# Antibody variants against a Thermotogota DUF503 domain-containing protein

Target sequence: MNIGVVNLRVRLFGVRSLKEKRGILRRLMNDLRKKYNISISEVGAHDSKNFFEIGIAMVNTDKAFIEKVFDAIIDYLELYPGMEVEEAEREVW

Starting antibody Fv: VH: QVQLVQSGAEVKKPGSSVKVSCKASGYTSKIDTINWVRQAPGQGLEYLGIINPNRGVTNYNEKFKGRVTITADKSTSTAYMELSSLRSEDTAVYYCARNDLVNGIYVGEFGVWGQGTMVTVSS VL: DVVMTQSPLSLPVTLGQPASISCRSSQSLVDSDGYIFLYWFQQRPGQSPRRLIYQGSYRDSGVPDRFSGSGSGTDFTLKISRVEAEDVGVYYCMQGRELPSTFGQGTKLEIK

Predicted complex (target, then binder):
């Protein structure tokens, strides 16, 4: 059994309120939950409209598959309108 | 103010490839994305794909899977779209478009368009 | 892919009269806090497309106030309150919520 975690800090451009950020983040997290068998939550920067931080966890028998899923999620964010992934810290064991 | 300047018109034979360039003048940003669309004569807009030039991350319309390649050269602020195995149905004007920012604030997608590149595929 | 459907596809209008273009998406383009992933473009004859409306209802800089965008969920409308000769062209809606981005078929606006 392999366990993967990744913490992502993401900068937002053009978000005007915390309400707007939370709406974007809620939809983003819901879309990712539908596509991947992951646990995902906002884990920091709750009071910032310019950033969000999300934590993602996954179990699988294939470590390489976990890494590919995390890569796909990061790529999705890099193409998401008005976002930049600033930090990504991952561990898979 | 950003402008997008595309390479000139091309005439190609079926089975060949075409590579269209799209050069950004002015400010570029880490969150810039370049989208590619095409328009056959008298037809609507058809999406080809997208690149984030800073990270090289791409996504392609599955309709063109295996035939379209989008790349970028950060040092020249130029994106490229290459379409291979050309057919007569690929005759179109090819456009690049990017997002726009004002004072570092994201406004939206497809805010700046290139002038278009006519690609004609004929025997 | 999200399917975008425009109506009408051809829109002859008398100068000075209003025009209305409908766009429907196969899934919601609005998030829980009202953010709208819908865009409107104008393509005049012989020109590149030009963005008119972003986020469903916001006009781009330099777009006349006779253009307005509205809509909710899956149903969106572009209105021109008084059509002018320079408004001739093809109008497209586009969704920016999911990749690949997808366009409506276009609505050709003509002066009668």
């Amino acid at each position: 059994m392999n366990i993967g975690v990744v913490n992502l800090r993401v900068r937002l451009f053009g978000v005007r309120s915390l309400k707007e950020k939370r709406g974007i983040l809620r939809r983003l997290m819901n879309d990712l939950r539908k596509k991947y068998n992951i646990s995902i939550s906002e884990v920091g920067a709750h009071d910032s409209k310019n950033f969000f931080e999300i934590g993602i966890a996954m179990v699988n028998t294939d470590k390489a598959f976990i890494e590919k899923v995390f890569d796909a999620i990061i790529d999705y964010l890099e193409l998401y309108p008005g976002m930049e992934v600033e930090e990504a810290e991952r561990e898979v064991w | 103010q950003v402008q997008l300047v595309q390479s000139g018109a091309e005439v190609k034979k079926p089975g060949s490839s075409v590579k269209v360039s799209c050069k950004a003048s002015g400010y570029t940003s880490k969150i810039d994305t370049i989208n590619w669309v095409r328009q056959a004569p008298g037809q609507g807009l058809e999406y080809l794909g997208i690149i984030n030039p800073n990270r090289g991350v791409t996504n392609y319309n599955e309709k063109f899977k295996g035939r379209v390649t989008i790349t970028a050269d950060k040092s020249t602020s130029t994106a490229y779209m290459e379409l291979s195995s050309l057919r007569s149905e690929d005759t179109a004007v090819y456009y690049c478009a990017r997002n726009d920012l004002v004072n570092g604030i994201y406004v939206g997608e497809f805010g700046v368009w290139g002038q278009g590149t006519m690609v004609t595929v004929s025997s | 892919d999200v399917v975008m459907t425009q109506s009408p596809l051809s829109l002859p209008v008398t100068l000075g009269q209003p025009a209305s273009i409908s766009c429907r998406s196969s899934q919601s383009l609005v998030d829980s806090d009202g953010y709208i992933f819908l865009y409107w473009f104008q393509q005049r004859p012989g020109q590149s497309p030009r963005r008119l409306i972003y986020q469903g209802s916001y006009r781009d800089s330099g777009v006349p106030d006779r253009f307005s965008g509205s809509g909710s969920g899956t149903d969106f409308t572009l209105k021109i309150s008084r059509v002018e000769a320079e408004d001739v062209g093809v109008y497209y809606c586009m969704q920016g919520r999911e990749l690949p981005s997808t366009f409506g078929q276009g609505t050709k606006l003509e002066i009668k």

The site on this DUF503 protein spans two helical stretches, one bearing Arg26, Arg27 and Asp31, the other Asp75, Tyr76, Glu78 and Leu79. It also takes in the loop segments Phe13 to Val15 and Tyr80 to Gly82, and a strand carrying Glu84 and Val85.

Antibody residues are marked HC (heavy chain) or LC (light chain) and numbered sequentially along each chain; unmarked residues belong to the target. Each variant is compared with the reference, the best design up to that point. Every structure and outcome here is computed rather than measured.

## CDR-L3 and CDR-H2

What does LC p.Arg97Tyr do? Predicted binding is reduced. LC Arg97 lies against target Arg27, despite their like charges, and forms a salt bridge with target Asp31. Tyrosine cannot supply that charge pairing, a plausible cause, although the variant gives no reliable structure to inspect.

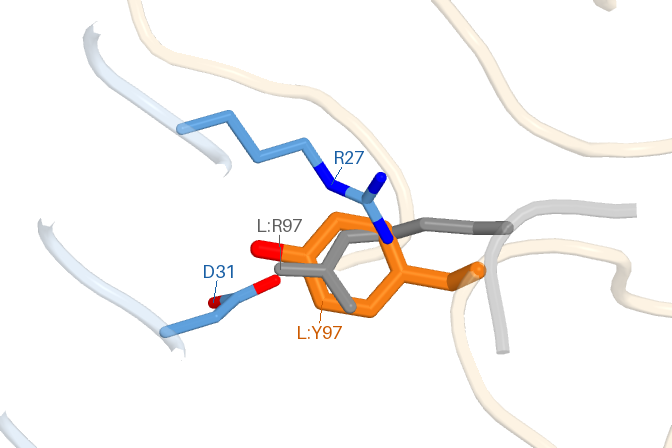
LC p.Arg97Tyr beside target Arg27 and Asp31, with the old side chain gray, the new one orange and target residues blue. Each close-up shows one of several predicted models, with close polar atoms joined by dashes; the text counts only contacts that most of the models share.

How does HC p.Asn52Phe fare? It is strongly disfavored by the calculation, so the starting design remains the reference. HC Asn52 hydrogen bonds to the backbone of Glu78. With phenylalanine, the antibody cannot be placed with confidence, perhaps because the ring needs more room and cannot make that bond.

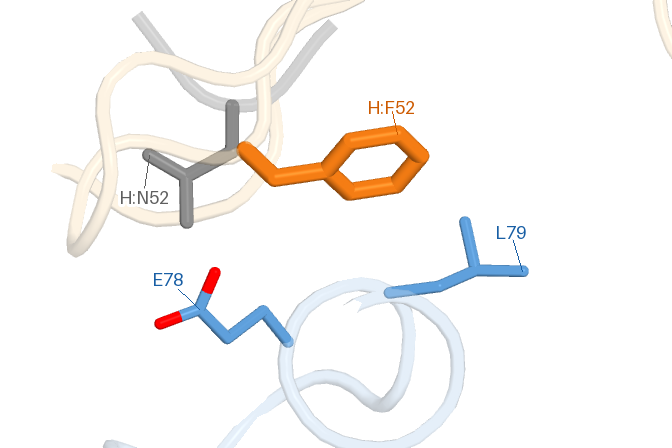
HC p.Asn52Phe with target Glu78 and Leu79.

## In and around CDR-H3

What follows from HC p.Ile105Pro? Predicted binding is improved, and this variant becomes the reference. The isoleucine only grazes Gly14, whereas the proline rests against Glu20. The backbone of HC Gly104 gains a hydrogen bond to Arg16, while HC Tyr106 leaves Pro81 and LC Asp33 leaves Gly23. Proline restricts the backbone and may hold the loop in a more suitable shape.

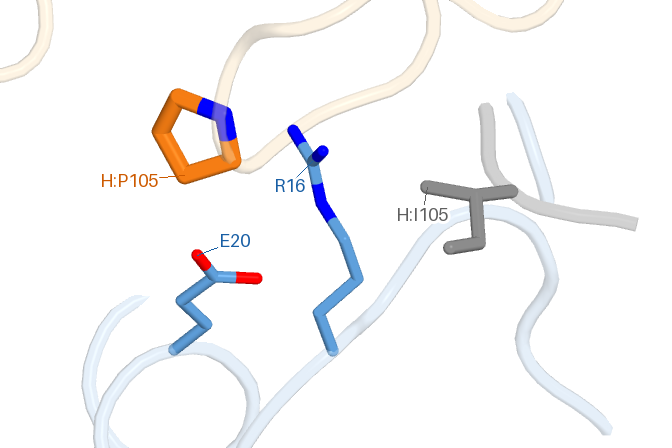
HC p.Ile105Pro near target Arg16 and Glu20, with the old binder laid onto the new pose.

What is the effect of HC p.Leu101Ser? It is predicted to stabilize the complex and is carried forward. Leucine's contact with Gly14 gives way to a hydrogen bond from serine to the backbone of Gly82. Relative to the reference, HC Lys30 gains a salt bridge with Glu84 and HC Tyr106 meets Tyr80, while the HC Gly104 bond disappears, as do the contacts of HC Ile31 with Glu84 and HC Thr33 with Leu79. A small polar residue may fit better against these target loops.

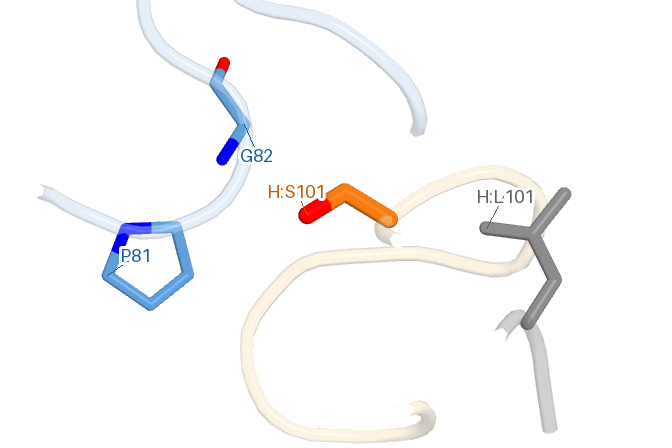
HC p.Leu101Ser near target Pro81 and Gly82, with the old binder laid onto the new pose.

Does HC p.Val102Tyr make a difference? Predicted binding is essentially unchanged, and the reference stands. Both side chains merely brush Gly14, so the larger ring appears to add little.

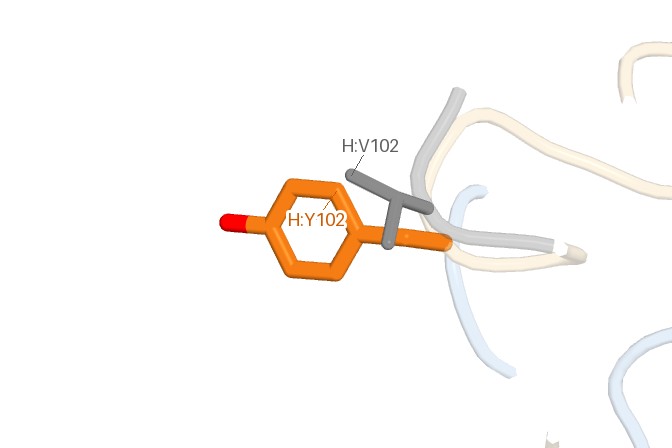
HC p.Val102Tyr, with no target residue close enough to be drawn.

What happens when HC p.Val57Ser, HC p.Ser101Phe and HC p.Pro105Ile come together? Predicted binding is much weaker, and the set is dropped. In the reference, HC Val57 lies over Asp75, Glu78 and Leu79, HC Ser101 bonds to Gly82, and HC Pro105 now sits against Ile24. The variant yields no trustworthy arrangement. Lost packing, a lost hydrogen bond and a looser loop could all contribute, but their shares cannot be separated.

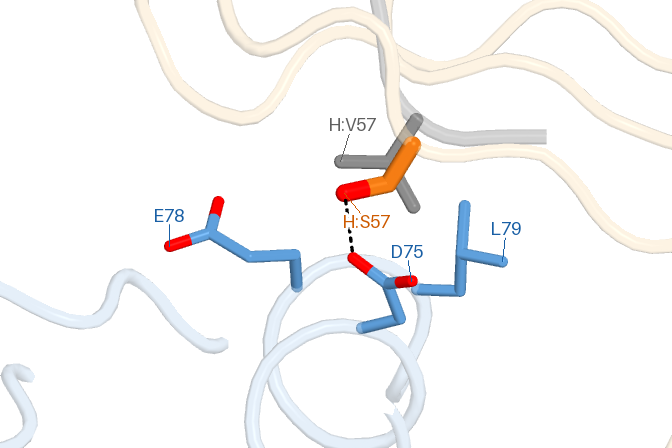
HC p.Val57Ser with target Asp75, Glu78 and Leu79.

And HC p.Val102Tyr with HC p.Asn103Arg and LC p.Pro100Ile? The combination is favored by the calculation, and all three enter the reference. HC Tyr102 now leans on Phe13. HC Arg103 only skims Gly14, much as the asparagine skims Gly14 and Arg16, and LC position 100 has no lasting target contact in either form. Elsewhere, HC Ile31 and HC Thr33 regain their contacts and LC Leu99 reaches Tyr76, though HC Ser101 loses its hydrogen bond. The benefit may be indirect, and no single substitution can claim it.

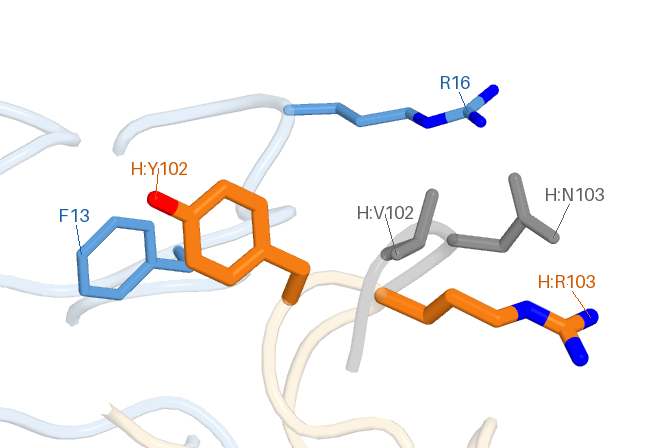
HC p.Val102Tyr and HC p.Asn103Arg with target Phe13 and Arg16.

## The charged contacts and the Leu79 patch

How do HC p.Lys30Arg, LC p.Tyr35Arg and LC p.Phe37Tyr fare together? Predicted binding stays about the same, and none is kept. HC Arg30 preserves the salt bridge with Glu84 but approaches the like-charged Arg11. LC Arg35 trades the tyrosine's contact with Arg27 for a salt bridge with Glu20. LC Tyr37 stays against Arg27 and adds a hydrogen bond, while LC Asp31 loses its packing and salt bridge there. Gains and losses seem to cancel.

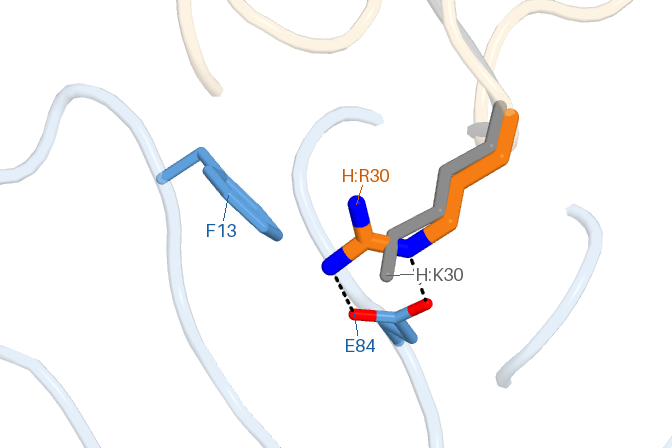
HC p.Lys30Arg with target Phe13 and Glu84.

What about HC p.Val57Tyr? It is predicted to destabilize the complex greatly and is set aside. Tyrosine touches Asp75, Glu78 and Leu79 just as valine does, but HC Thr33 loses Leu79. The ring may crowd this helix, although the contacts alone hardly explain so large an effect.

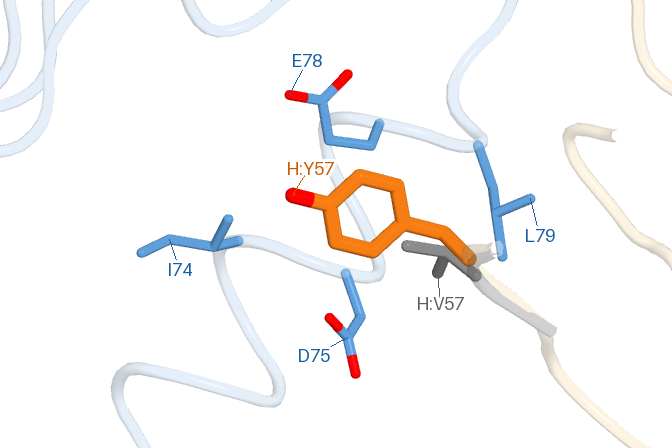
HC p.Val57Tyr with target Ile74, Asp75, Glu78 and Leu79.

What comes of combining HC p.Ile51Val, HC p.Gly104Val and LC p.Leu99Gln? Predicted binding is sharply reduced, and the reference holds. HC position 51 remains at the fringe of Leu79. The faint contacts of HC position 104 move from Phe13, Pro81 and Gly82 toward Arg16 and Glu20, with Gly14 retained. LC Gln99 keeps leucine's contacts with Tyr76 and Leu79 and adds a hydrogen bond to the Tyr76 backbone. HC Ile31 loses Glu84, and HC Glu109 loses Pro81. Replacing a loop glycine or putting an amide on a hydrophobic patch could each be costly, but neither is tested alone.

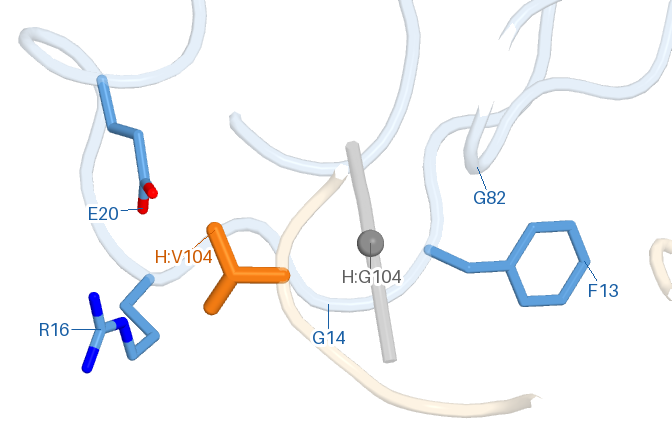
HC p.Gly104Val with target Phe13, Gly14, Arg16, Glu20 and Gly82.

How does HC p.Ile51Tyr compare? The calculation strongly disfavors it, and isoleucine stays. Neither residue has more than a glancing contact with Leu79, yet the salt bridge from HC Lys30 to Glu84 is lost. Direct contacts do not explain the result; the ring may disturb the antibody's own packing.

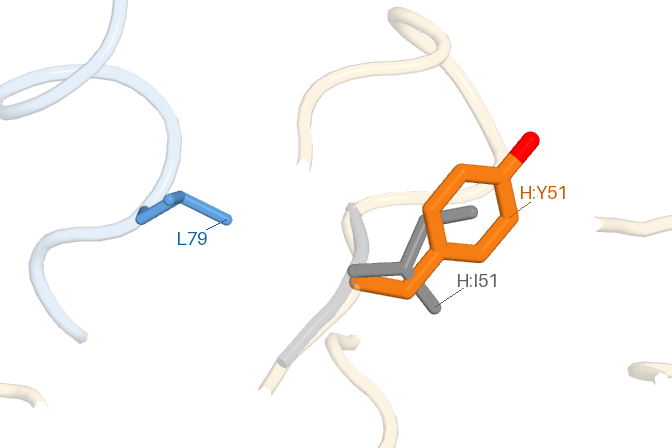
HC p.Ile51Tyr with target Leu79.

What does HC p.Lys30Thr do? Predicted binding is about unchanged, so the reference keeps lysine. Threonine replaces the packing and salt bridge at Glu84 with a hydrogen bond to the same residue. A neutral polar partner apparently suffices.

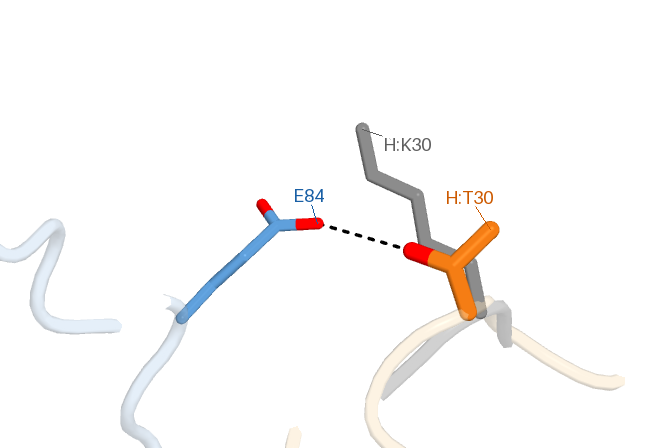
HC p.Lys30Thr with target Glu84.

## CDR-H3 and CDR-H2

What is the effect of HC p.Pro105Ile alone? Predicted binding is far weaker, and proline is retained. Its contact with Ile24 is replaced by a marginal one between isoleucine and Gly14. HC Ile31, HC Thr33 and HC Val57 lose Glu84, Leu79 and Glu78, respectively. New hydrogen bonds from LC Ser32 to Arg26 and from LC Asp33 to the Gly23 backbone do not compensate. Such widespread changes fit the idea that proline organizes the loop.

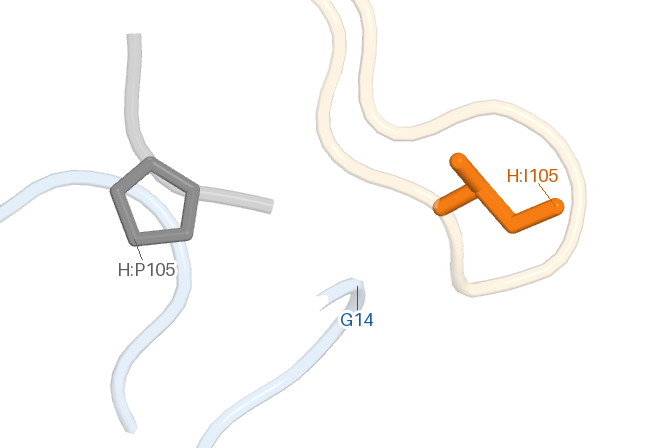
HC p.Pro105Ile near target Gly14, with the old binder laid onto the new pose.

Does HC p.Tyr102Val matter in this setting? Predicted binding is much the same, and tyrosine remains in the reference. Valine also nestles against Phe13, suggesting that the earlier three-substitution gain does not need the aromatic ring.

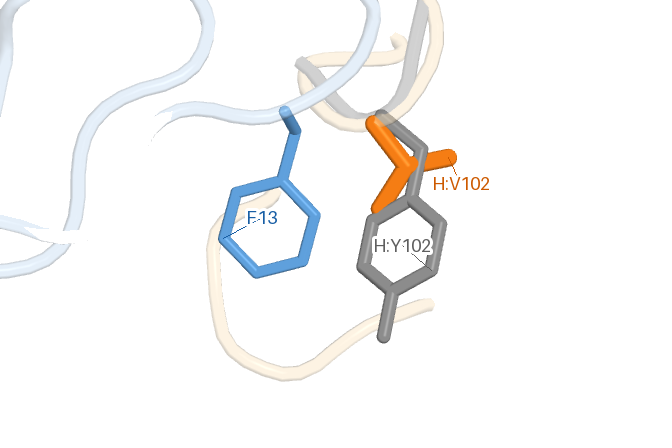
HC p.Tyr102Val with target Phe13.

What follows from HC p.Arg55Tyr? It is predicted to destabilize the complex severely and is not kept. HC Arg55 lies along Glu78, forms salt bridges with Glu78 and Glu84, and hydrogen bonds to the Val85 backbone. Tyrosine makes no consistent contact, the antibody shifts, and HC Thr33 and HC Val57 lose Leu79 and Glu78, respectively. Arginine's reach and positive charge appear well matched to this acidic spot.

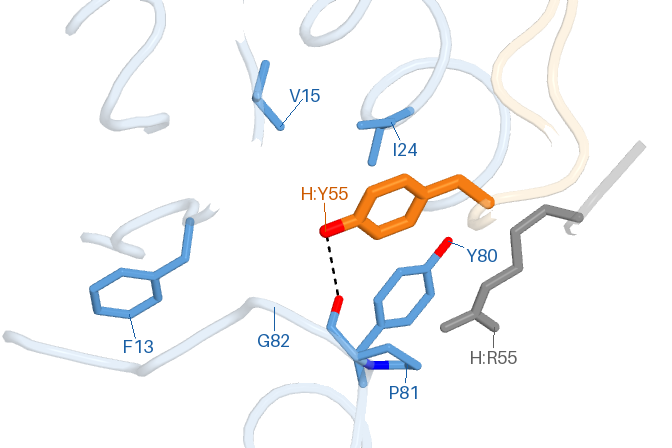
HC p.Arg55Tyr with target Phe13, Val15, Ile24 and Tyr80 to Gly82, the old binder laid onto the new pose.

## The whole interface

The best design carries HC p.Leu101Ser, HC p.Val102Tyr, HC p.Asn103Arg, HC p.Ile105Pro and LC p.Pro100Ile. Its predicted binding is far stronger than that of the start, and its interface is modelled with confidence.

Its sequence: VH: QVQLVQSGAEVKKPGSSVKVSCKASGYTSKIDTINWVRQAPGQGLEYLGIINPNRGVTNYNEKFKGRVTITADKSTSTAYMELSSLRSEDTAVYYCARNDSYRGPYVGEFGVWGQGTMVTVSS VL: DVVMTQSPLSLPVTLGQPASISCRSSQSLVDSDGYIFLYWFQQRPGQSPRRLIYQGSYRDSGVPDRFSGSGSGTDFTLKISRVEAEDVGVYYCMQGRELISTFGQGTKLEIK

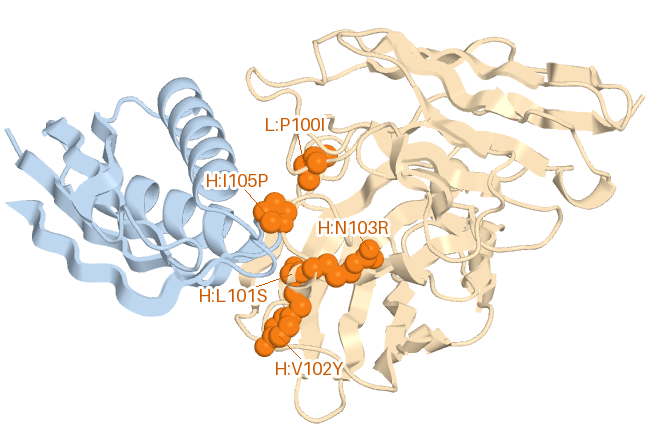
The final complex, with the target pale blue, the binder pale orange and side chains that differ from the start as orange spheres.

What does this target want from a binder? Around Glu78 and Glu84, the predictions favor arginine at HC 55 and a small hydrogen-bonding residue, asparagine, at HC 52. Leu79 is covered by modestly sized, largely nonpolar side chains: HC Thr33, HC Ile50, HC Val57 and LC Leu99. On the other helix, the modelled charges are complementary, with LC Asp31 and LC Asp33 facing Arg27 and Arg26, and LC Arg97 facing target Asp31. In CDR-H3, the predictions favor proline at HC 105 and serine over leucine at HC 101.

HC 30 tolerates different polar partners for Glu84, and HC 102 accepts valine or tyrosine. The predictions argue against the aromatic replacements tried at HC 51, 52, 55 and 57 and at LC 97, and against judging a variant by a new hydrogen bond without checking what it loses elsewhere.